# Side-chain changes in a minibinder against the CS1 fimbrial major subunit

The starting design is a 92-residue minibinder that lays its first strand among the strands of its target, the CS1 type fimbrial major subunit. Every structure and binding effect described here is computed rather than measured.

Target sequence: MKVKVLAAMALMGGMAFNAYAVDQDITVTASIDPMMTLMMEDGSNLPSAIEMKYLADMNKLAPKIINTRVHTNDVEKDLNIKLYNAAQLTHTLTPANTIPLTVKFDGKALTTANTTFTATSLFSTAKGAGASRSIPLEISSGNVTPAAGFYTGLVRLAVVQAP

Starting binder: EIDYPIFAFVGSDEGDFKVAYSYNNGIAYLSLKVKDKNGSKYIFSKEEVPVEEEKKVIEEMIEEVEKEVPDEEKKKIAKNILKNFLKELEKQ

Computed backbone of the complex, before any changes:
């Protein structure tokens, strides 16, 4: 009985293979029910990279808005969010040149200390697992006139379900 | 606790550098793609990196960039991108 391995065997010129006919029921089930996760509004993963644009006529970076949704196993629990480090971009050739970033979740600026978002503000259902409304995550800068060059940085969010 | 790292950048000329970095359940992925002035493309990637090994793996990637990228200007920038990541991780 068999399986996907048969297709690979055909491509490999006939490796001897007992799969040939392997059909296995794997009865191990794992139900992972994460306490809280942050996803894109459509349920996909957050972007791993974003490009920001400098608006020279406004002397700032254009705000980057990511529309998110919180998924929870318990709609009665508040959400804590913090940044691991102060968010900034750093010039790749001149490290003293930085562009500080502001990161807002639901309109509140995040810091390296926890910011609490209440369950009643996030979720409309009364009990059980659920998903929040769409919540904007905004990454922006204040007024800056940065030296020319390529700037990079890591915006690292930590998301925790409150006790 | 779930971490959501987002690489942010501005000012890259013509997409010469692309970075993907993600971190899920204590496992990291890092990819750096470099295009040099001659149009040659270099890809450096590490997958399934335990969080306690991230710094070592980034240091290894810096060495790989030094060895593989002949364009000195692009090499310097690529190494500095990775060194900046290392500094941000060391602030934890």
């Amino acid at each position: 009985m068999k399986v996907k391995v048969l297709a690979a065997m055909a491509l490999m010129g006939g490796m001897a293979f007992n799969a040939y006919a392997v059909d296995q029921d794997i009865t191990v089930t794992a139900s992972i029910d994460p306490m809280m996760t942050l996803m894109m509004e459509d349920g996909s993963n957050l972007p791993s990279a974003i490009e920001m644009k400098y608006l020279a006529d406004m002397n700032k970076l254009a705000p980057k808005i990511i529309n998110t949704r919180v998924h929870t196993n318990d709609v009665e629990k508040d959400l804590n969010i913090k940044l691991y480090n102060a968010a900034q971009l750093t010039h790749t050739l001149t490290p003293a040149n930085t562009i500080p970033l502001t990161v807002k979740f639901d309109g509140k600026a995040l810091t390296t200390a926890n910011t609490t978002f209440t369950a009643t503000s996030l979720f409309s259902t009364a009990k059980g697992a659920g998903a929040s409304r769409s919540i904007p995550l905004e990454i922006s800068s204040g007024n800056v006139t940065p030296a020319a060059g390529f700037y990079t940085g890591l915006v690292r969010l930590a998301v925790v379900q409150a006790p | 606790e779930i971490d959501y790292p987002i690489f942010a950048f501005v000012g890259s000329d013509e997409g010469d550098f692309k970075v993907a970095y993600s971190y899920n359940n204590g496992i990291a992925y890092l990819s750096l793609k470099v295009k040099d002035k001659n149009g040659s493309k270099y890809i450096f990637s590490k997958e399934e990196v335990p969080v306690e090994e991230e710094k070592k793996v980034i240091e290894e990637m810096i060495e790989e960039v030094e060895k593989e990228v002949p364009d000195e200007e692009k090499k310097k920038i690529a190494k500095n991108i990775l060194k900046n990541f290392l500094k941000e991780l060391e602030k934890q």

Binder strand 1 makes backbone hydrogen bonds with target Tyr151, Gly153, Val155, Leu157 and Val159 on one edge, and with target Ser48, Ile50 and Met52 on the other. Binder helix 2 rests against target Thr92, Leu93 and Phe150. Each variant mutates the parent sequence, meaning the best binder so far.

## 1. Phe7Thr

The Phe7Thr mutation is predicted to be inconsequential, and the parent sequence stays. In strand 1, threonine keeps the backbone pairing and the contact with target Ala49. As the pose shifts, it loses target Thr152 but adds a hydrogen bond to the backbone of target Ser48, which may compensate.

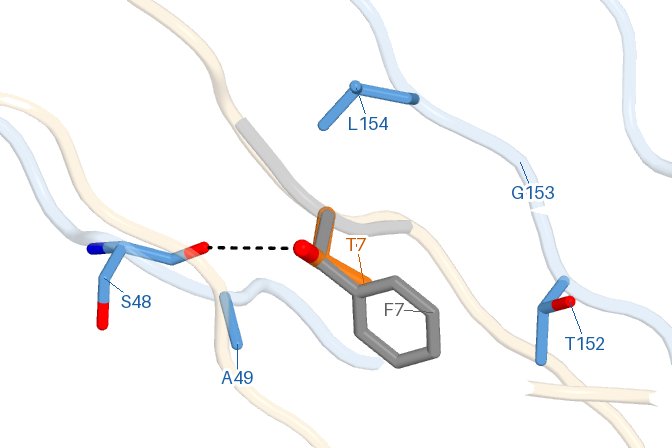
Phe7Thr (old side chain gray, new orange) is shown with target Ser48, Ala49, Thr152 and Leu154 (blue). The close-ups each come from a single predicted structure, whose polar contacts are dashed; the description keeps to bonds found in a majority of the models.

## 2. Phe9Asp

Under Phe9Asp, predicted affinity holds steady, and the mutation is not kept. This strand 1 position loses its backbone pairing and its packing against target Ile50, Glu51 and Thr152, retaining only target Phe150. The pose shifts, and a new salt bridge from binder Glu1 to target Arg156 may offset the loss.

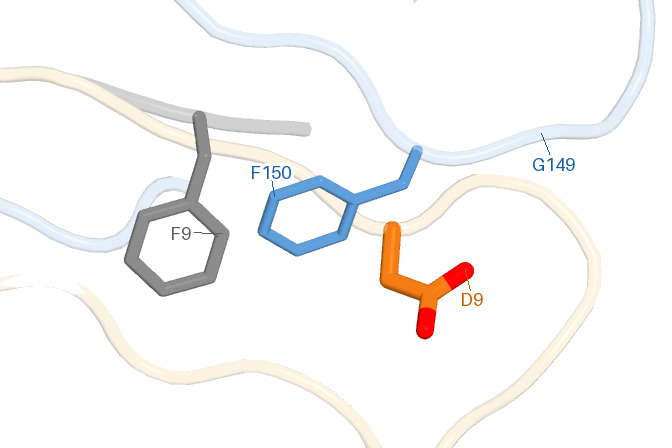
Phe9Asp is shown near target Gly149 and Phe150, with the old binder laid onto the new pose.

## 3. Lys41Glu and Lys76Glu

With Lys41Glu and Lys76Glu, binding is expected to increase, and both enter the parent sequence. Binder position 41, in strand 4, has no lasting target contact before or after, while position 76, in helix 2, stays against target Leu93. The pose shifts, but the contacts do not explain the gain, and neither charge reversal can be credited alone.

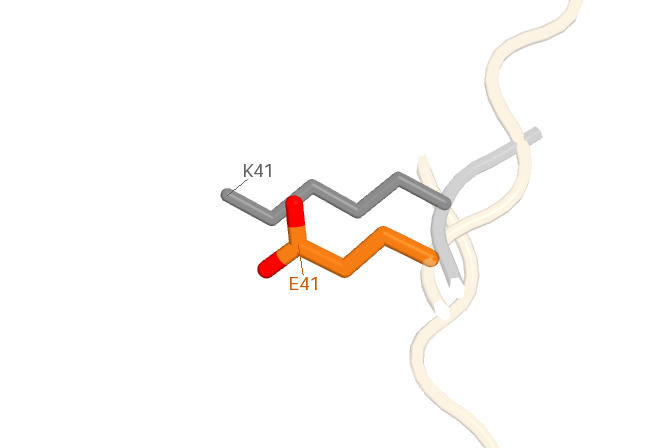
Lys41Glu is shown with no target residue close enough to draw.

## 4. Phe7Thr

Modeled on the new parent sequence, Phe7Thr appears to impair binding and is set aside. Threonine again gives up target Thr152, this time without the extra hydrogen bond to target Ser48. That may be why the same mutation fares differently in this background.

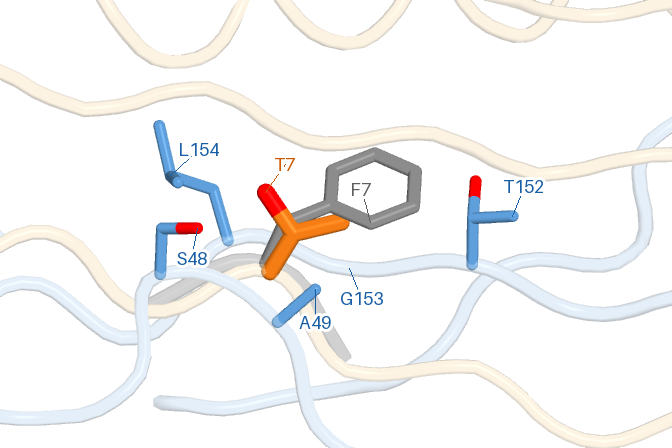
Phe7Thr is shown among target Ser48, Ala49, Thr152 and Leu154.

## 5. Phe17Trp and Glu76Ile

The computed verdict on Phe17Trp with Glu76Ile is neutral, so neither is retained. Tryptophan in strand 2 meets target Phe150 as phenylalanine does, while isoleucine only grazes target Leu93. Small gains and losses may cancel.

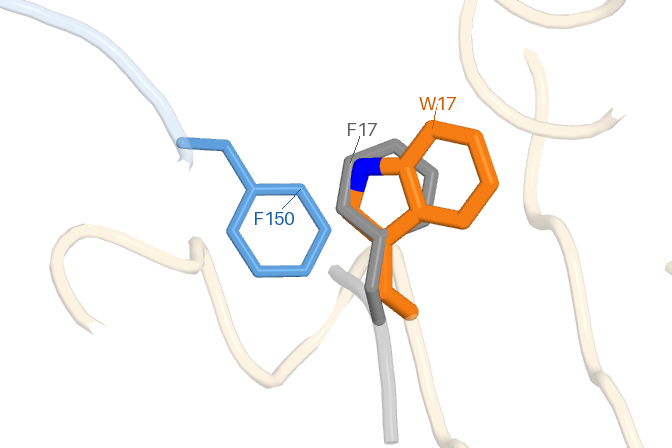
Phe17Trp is shown beside target Phe150.

## 6. Asn80Gln

Under Asn80Gln, predicted affinity falls sharply. In the parent sequence, this helix 2 asparagine rests on target Thr92 and hydrogen-bonds to its backbone. The variant cannot be placed reliably on the target. Glutamine carries the same amide one carbon farther out, so the site probably depends on exact reach.

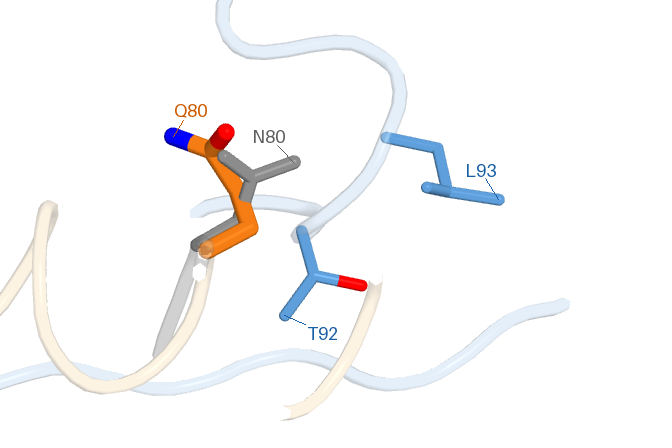
Asn80Gln is shown with target Thr92 and Leu93.

## 7. Phe85Leu

With Phe85Leu, binding is expected to increase, and the variant becomes the parent sequence. Both side chains reach from helix 2 to target Leu154. Binder Phe7 and Tyr21 now touch that residue too, and binder Tyr21 replaces Phe7 in pairing with the backbone of target Ser48. The smaller leucine may let its neighbors settle more closely.

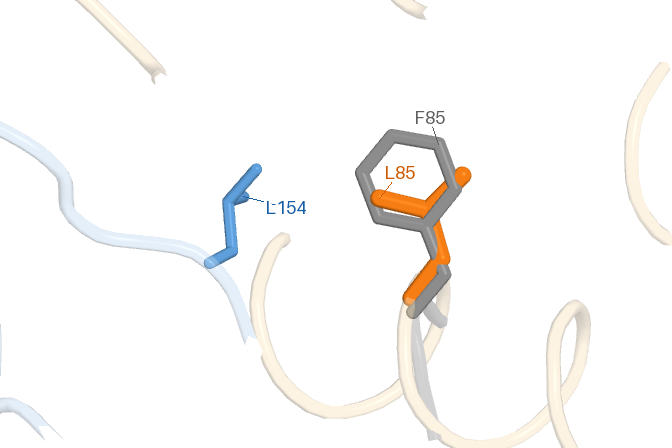
Phe85Leu is shown against target Leu154.

## 8. Phe9Ala and Glu88Lys

Modeled together, Phe9Ala and Glu88Lys appear to impair binding severely. Alanine preserves the strand pairing but loses packing against target Ile50, Glu51 and Thr152. The helix 2 lysine adds hydrogen bonds with target Ala86 and Arg156. Lost packing is a tempting explanation, but the earlier tolerance of Phe9Asp cautions against blaming alanine alone.

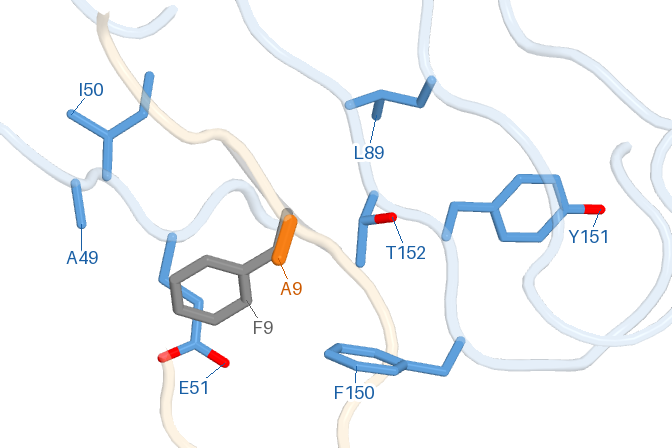
Phe9Ala is shown among target Ile50, Glu51, Phe150 and Thr152.

## 9. Phe7Leu

The Phe7Leu mutation is predicted to be beneficial and is carried forward. Leucine loses target Thr152 but keeps nonpolar contact with target Ala49 and Leu154. Binder Lys18 gains a salt bridge to target Glu51, binder Phe9 reaches target Ala49, and binder Ala20 meets target Ser48. A smaller side chain that remains hydrophobic seems to let strand 2 draw closer.

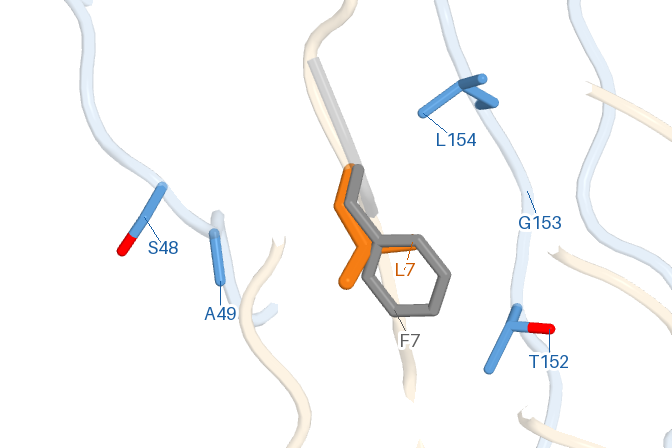
Phe7Leu is shown with target Ser48, Ala49, Thr152 and Leu154.

## 10. Ser22Asn

Under Ser22Asn, computed affinity goes down. This strand 2 position trades packing against target Ser48 for a hydrogen bond to it, and binder Phe9 loses target Ala49. A new hydrogen bond must compete with water and may not repay the loss of a close fit.

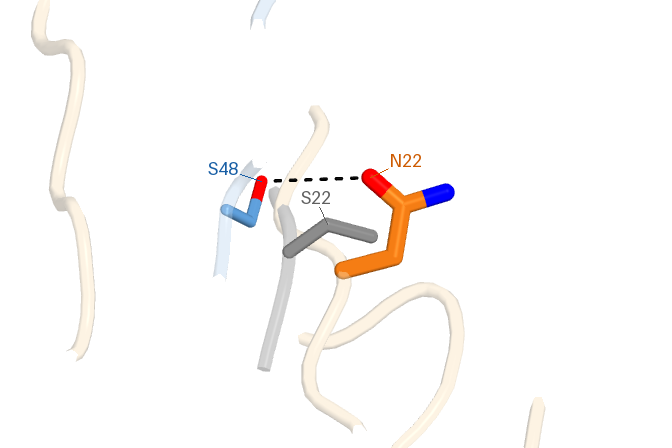
Ser22Asn is shown beside target Ser48.

## 11. Ile6Arg and Gln92Asn

With Ile6Arg and Gln92Asn, binding is expected to decrease greatly. Binder Ile6 lies against target Ile50 and pairs with target Val155, whereas arginine does neither, and strand 1 shifts its pairing. The terminal asparagine gains firmer contact with target Tyr84. A charge in a hydrophobic site is the likelier cause, though it is not tested alone.

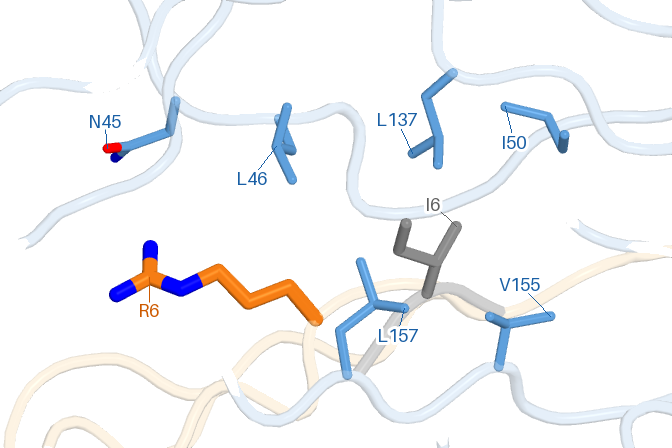
Ile6Arg is shown among target Leu46, Ile50, Val155 and Leu157.

## 12. Asp3Leu and Val19Phe

The modeled combination of Asp3Leu and Val19Phe appears to weaken binding greatly, and no dependable arrangement of the complex emerges. Leucine cannot make the salt bridge from binder Asp3 to target Arg156. In strand 2, phenylalanine may crowd a site where valine only brushes the target. Either could be responsible.

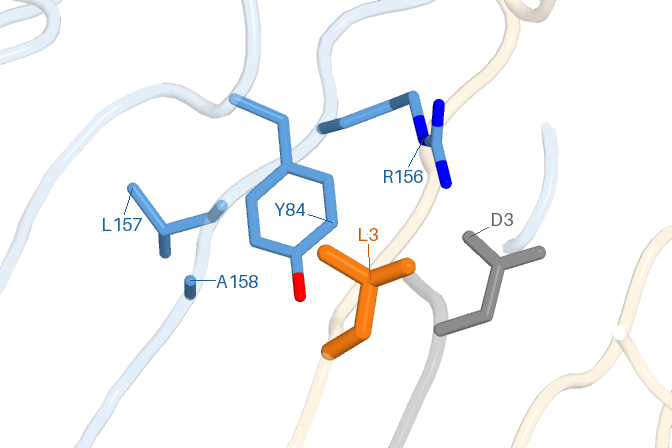
Asp3Leu is shown near target Tyr84 and Arg156.

## 13. Ile77Tyr

The predicted verdict on Ile77Tyr is strongly detrimental. This helix 2 position keeps target Leu93 and adds target Phe150, but binder Phe9, Val10 and Ala20 lose contact with target Ala49, Leu89 and Ser48, respectively. The bulky ring may gain its contact at the expense of the wider fit.

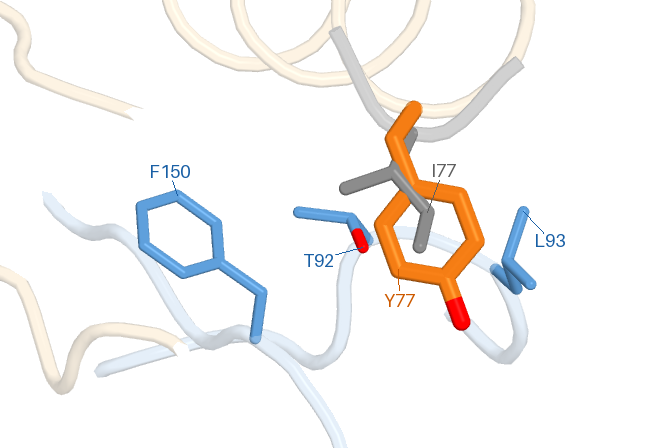
Ile77Tyr is shown with target Thr92, Leu93 and Phe150.

## 14. Val10Leu

Under Val10Leu, predicted affinity is about unchanged, so valine stays. At the end of strand 1, leucine keeps valine's contacts with target Met52, Lys53, Leu89 and Tyr151 and adds target Leu61, while binder Leu7 loses target Leu154. This largely hydrophobic pocket seems to accept either size.

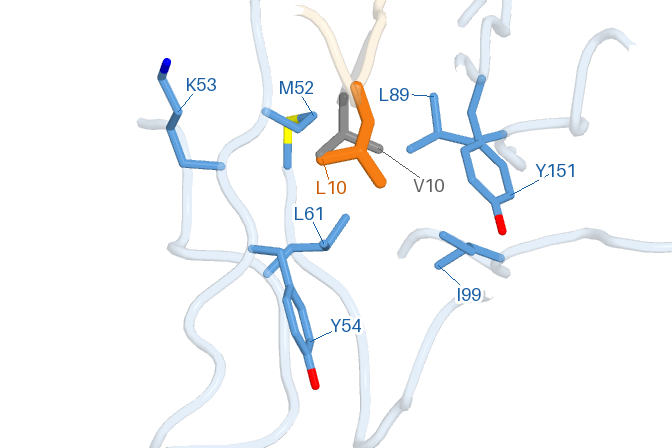
Val10Leu is shown among target Met52, Leu61, Leu89 and Tyr151.

## 15. Leu7Phe and Phe9Asn

With Leu7Phe and Phe9Asn, binding is expected to decrease. Asparagine maintains the backbone pairing but loses packing against target Ala49 and Ile50. Binder residues 20 to 22 also lose their contacts with target Ser48. Restoring binder Phe7 undoes a favorable mutation, so asparagine's share of the decline is uncertain.

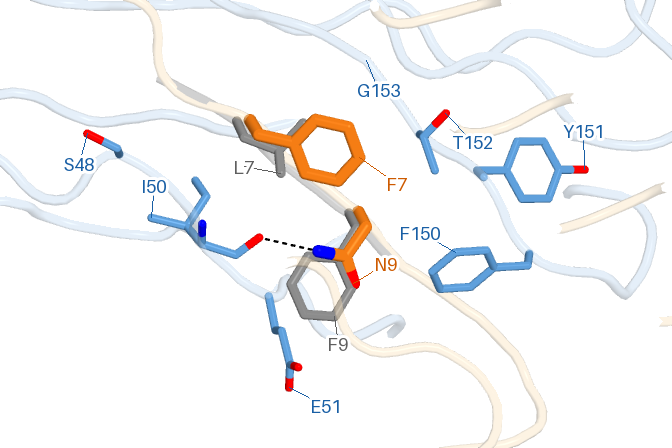
Phe9Asn and Leu7Phe are shown with target Ser48, Ile50, Glu51, Phe150 and Thr152.

## 16. Ala20Ile

When modeled, Ala20Ile appears to impair binding severely. Alanine in strand 2 sits against target Ser48, which the larger isoleucine scarcely meets. The salt bridge from binder Lys18 to target Glu51 also disappears, suggesting that the branched side chain holds the strand away.

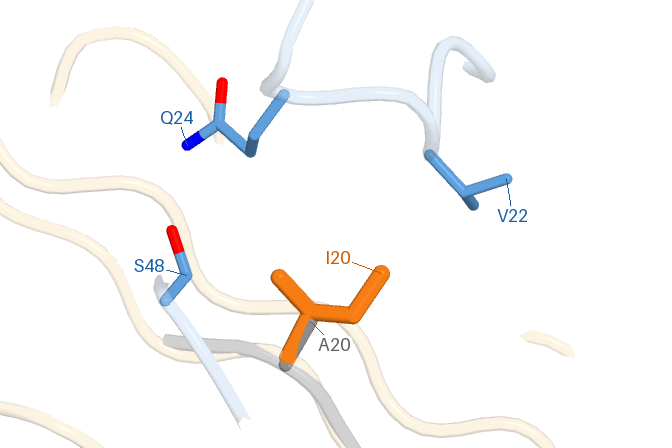
Ala20Ile is shown near target Val22, Gln24 and Ser48, with the old binder laid onto the new pose.

## 17. Tyr21Arg

The Tyr21Arg mutation is computed to be highly detrimental. Tyrosine in strand 2 pairs with target Ser48 through its backbone, while the arginine variant has no trustworthy placement. Arginine has the same backbone atoms, so that contact alone does not explain the result.

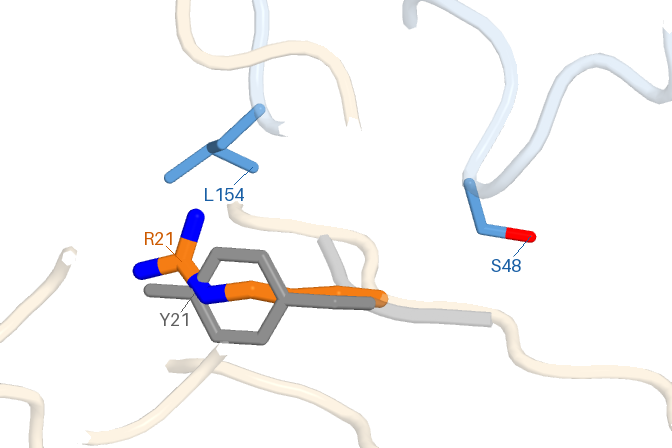
Tyr21Arg is shown near target Ser48 and Leu154, with the variant laid onto the earlier design's pose.

## 18. Gly11Tyr and Tyr21Leu

Under Gly11Tyr and Tyr21Leu, predicted affinity drops steeply. The new loop tyrosine lies against target Glu51 and Phe150, where glycine makes little contact, and binder Lys18 loses its salt bridge. Binder Leu21 still hydrogen-bonds to target Ser48, but no longer backbone to backbone. Crowding in the loop, loss of the strand 2 ring, or both may contribute.

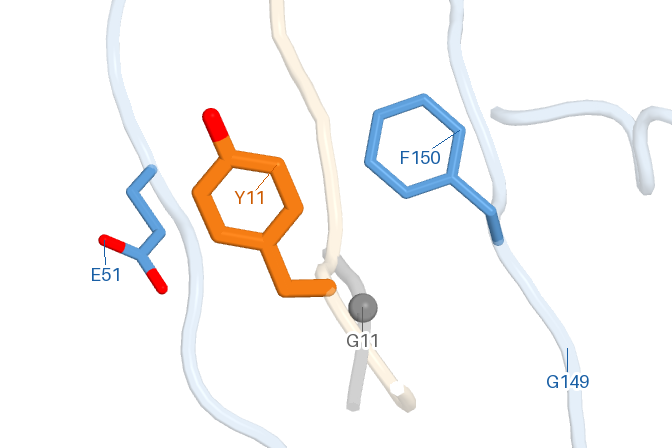
Gly11Tyr is shown with target Glu51, Gly149 and Phe150.

## The resulting design

The best design is variant 9, which carries Phe7Leu, Lys41Glu, Lys76Glu and Phe85Leu. It is predicted to bind far better than the start, and its interface is modeled with confidence.

Final binder: EIDYPILAFVGSDEGDFKVAYSYNNGIAYLSLKVKDKNGSEYIFSKEEVPVEEEKKVIEEMIEEVEKEVPDEEKKEIAKNILKNLLKELEKQ

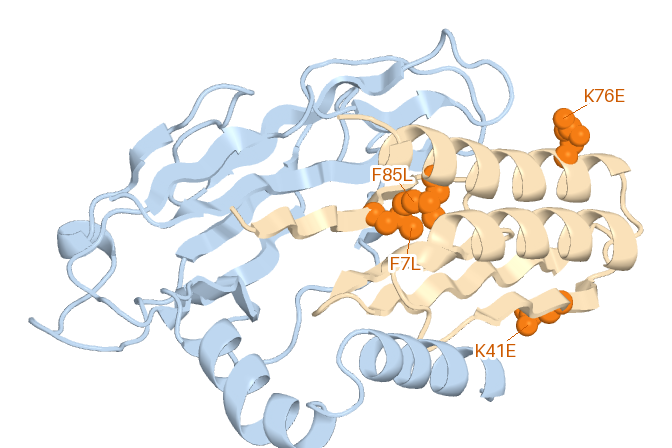
The whole final complex is shown with the target pale blue, the binder pale orange and the side chains that differ from the start as orange spheres.

## What this target wants

The predictions favor a binder strand paired along both edges, with hydrophobic side chains at Tyr4, Ile6 and Val10, and with Asp3 facing target Arg156. Leucine also serves at binder position 10. Binder Phe9 packs widely, although its necessity is unproven. At binder positions 7 and 85, leucine is favored over phenylalanine against target Leu154.

In binder strand 2, the predictions favor small Ala20 and Ser22 flanking Tyr21 beside target Ser48, with Lys18 reaching target Glu51. In helix 2, they favor Ile77 against target Leu93 and the short amide of Asn80 at target Thr92. Glutamates at binder positions 41 and 76 are favored as a pair over lysines.

The changes to avoid, by these predictions, are added bulk at binder positions 20, 22, 77 and 80, and arginine at position 21 and probably at position 6. An added contact is worth little if it unsettles the neighboring strands.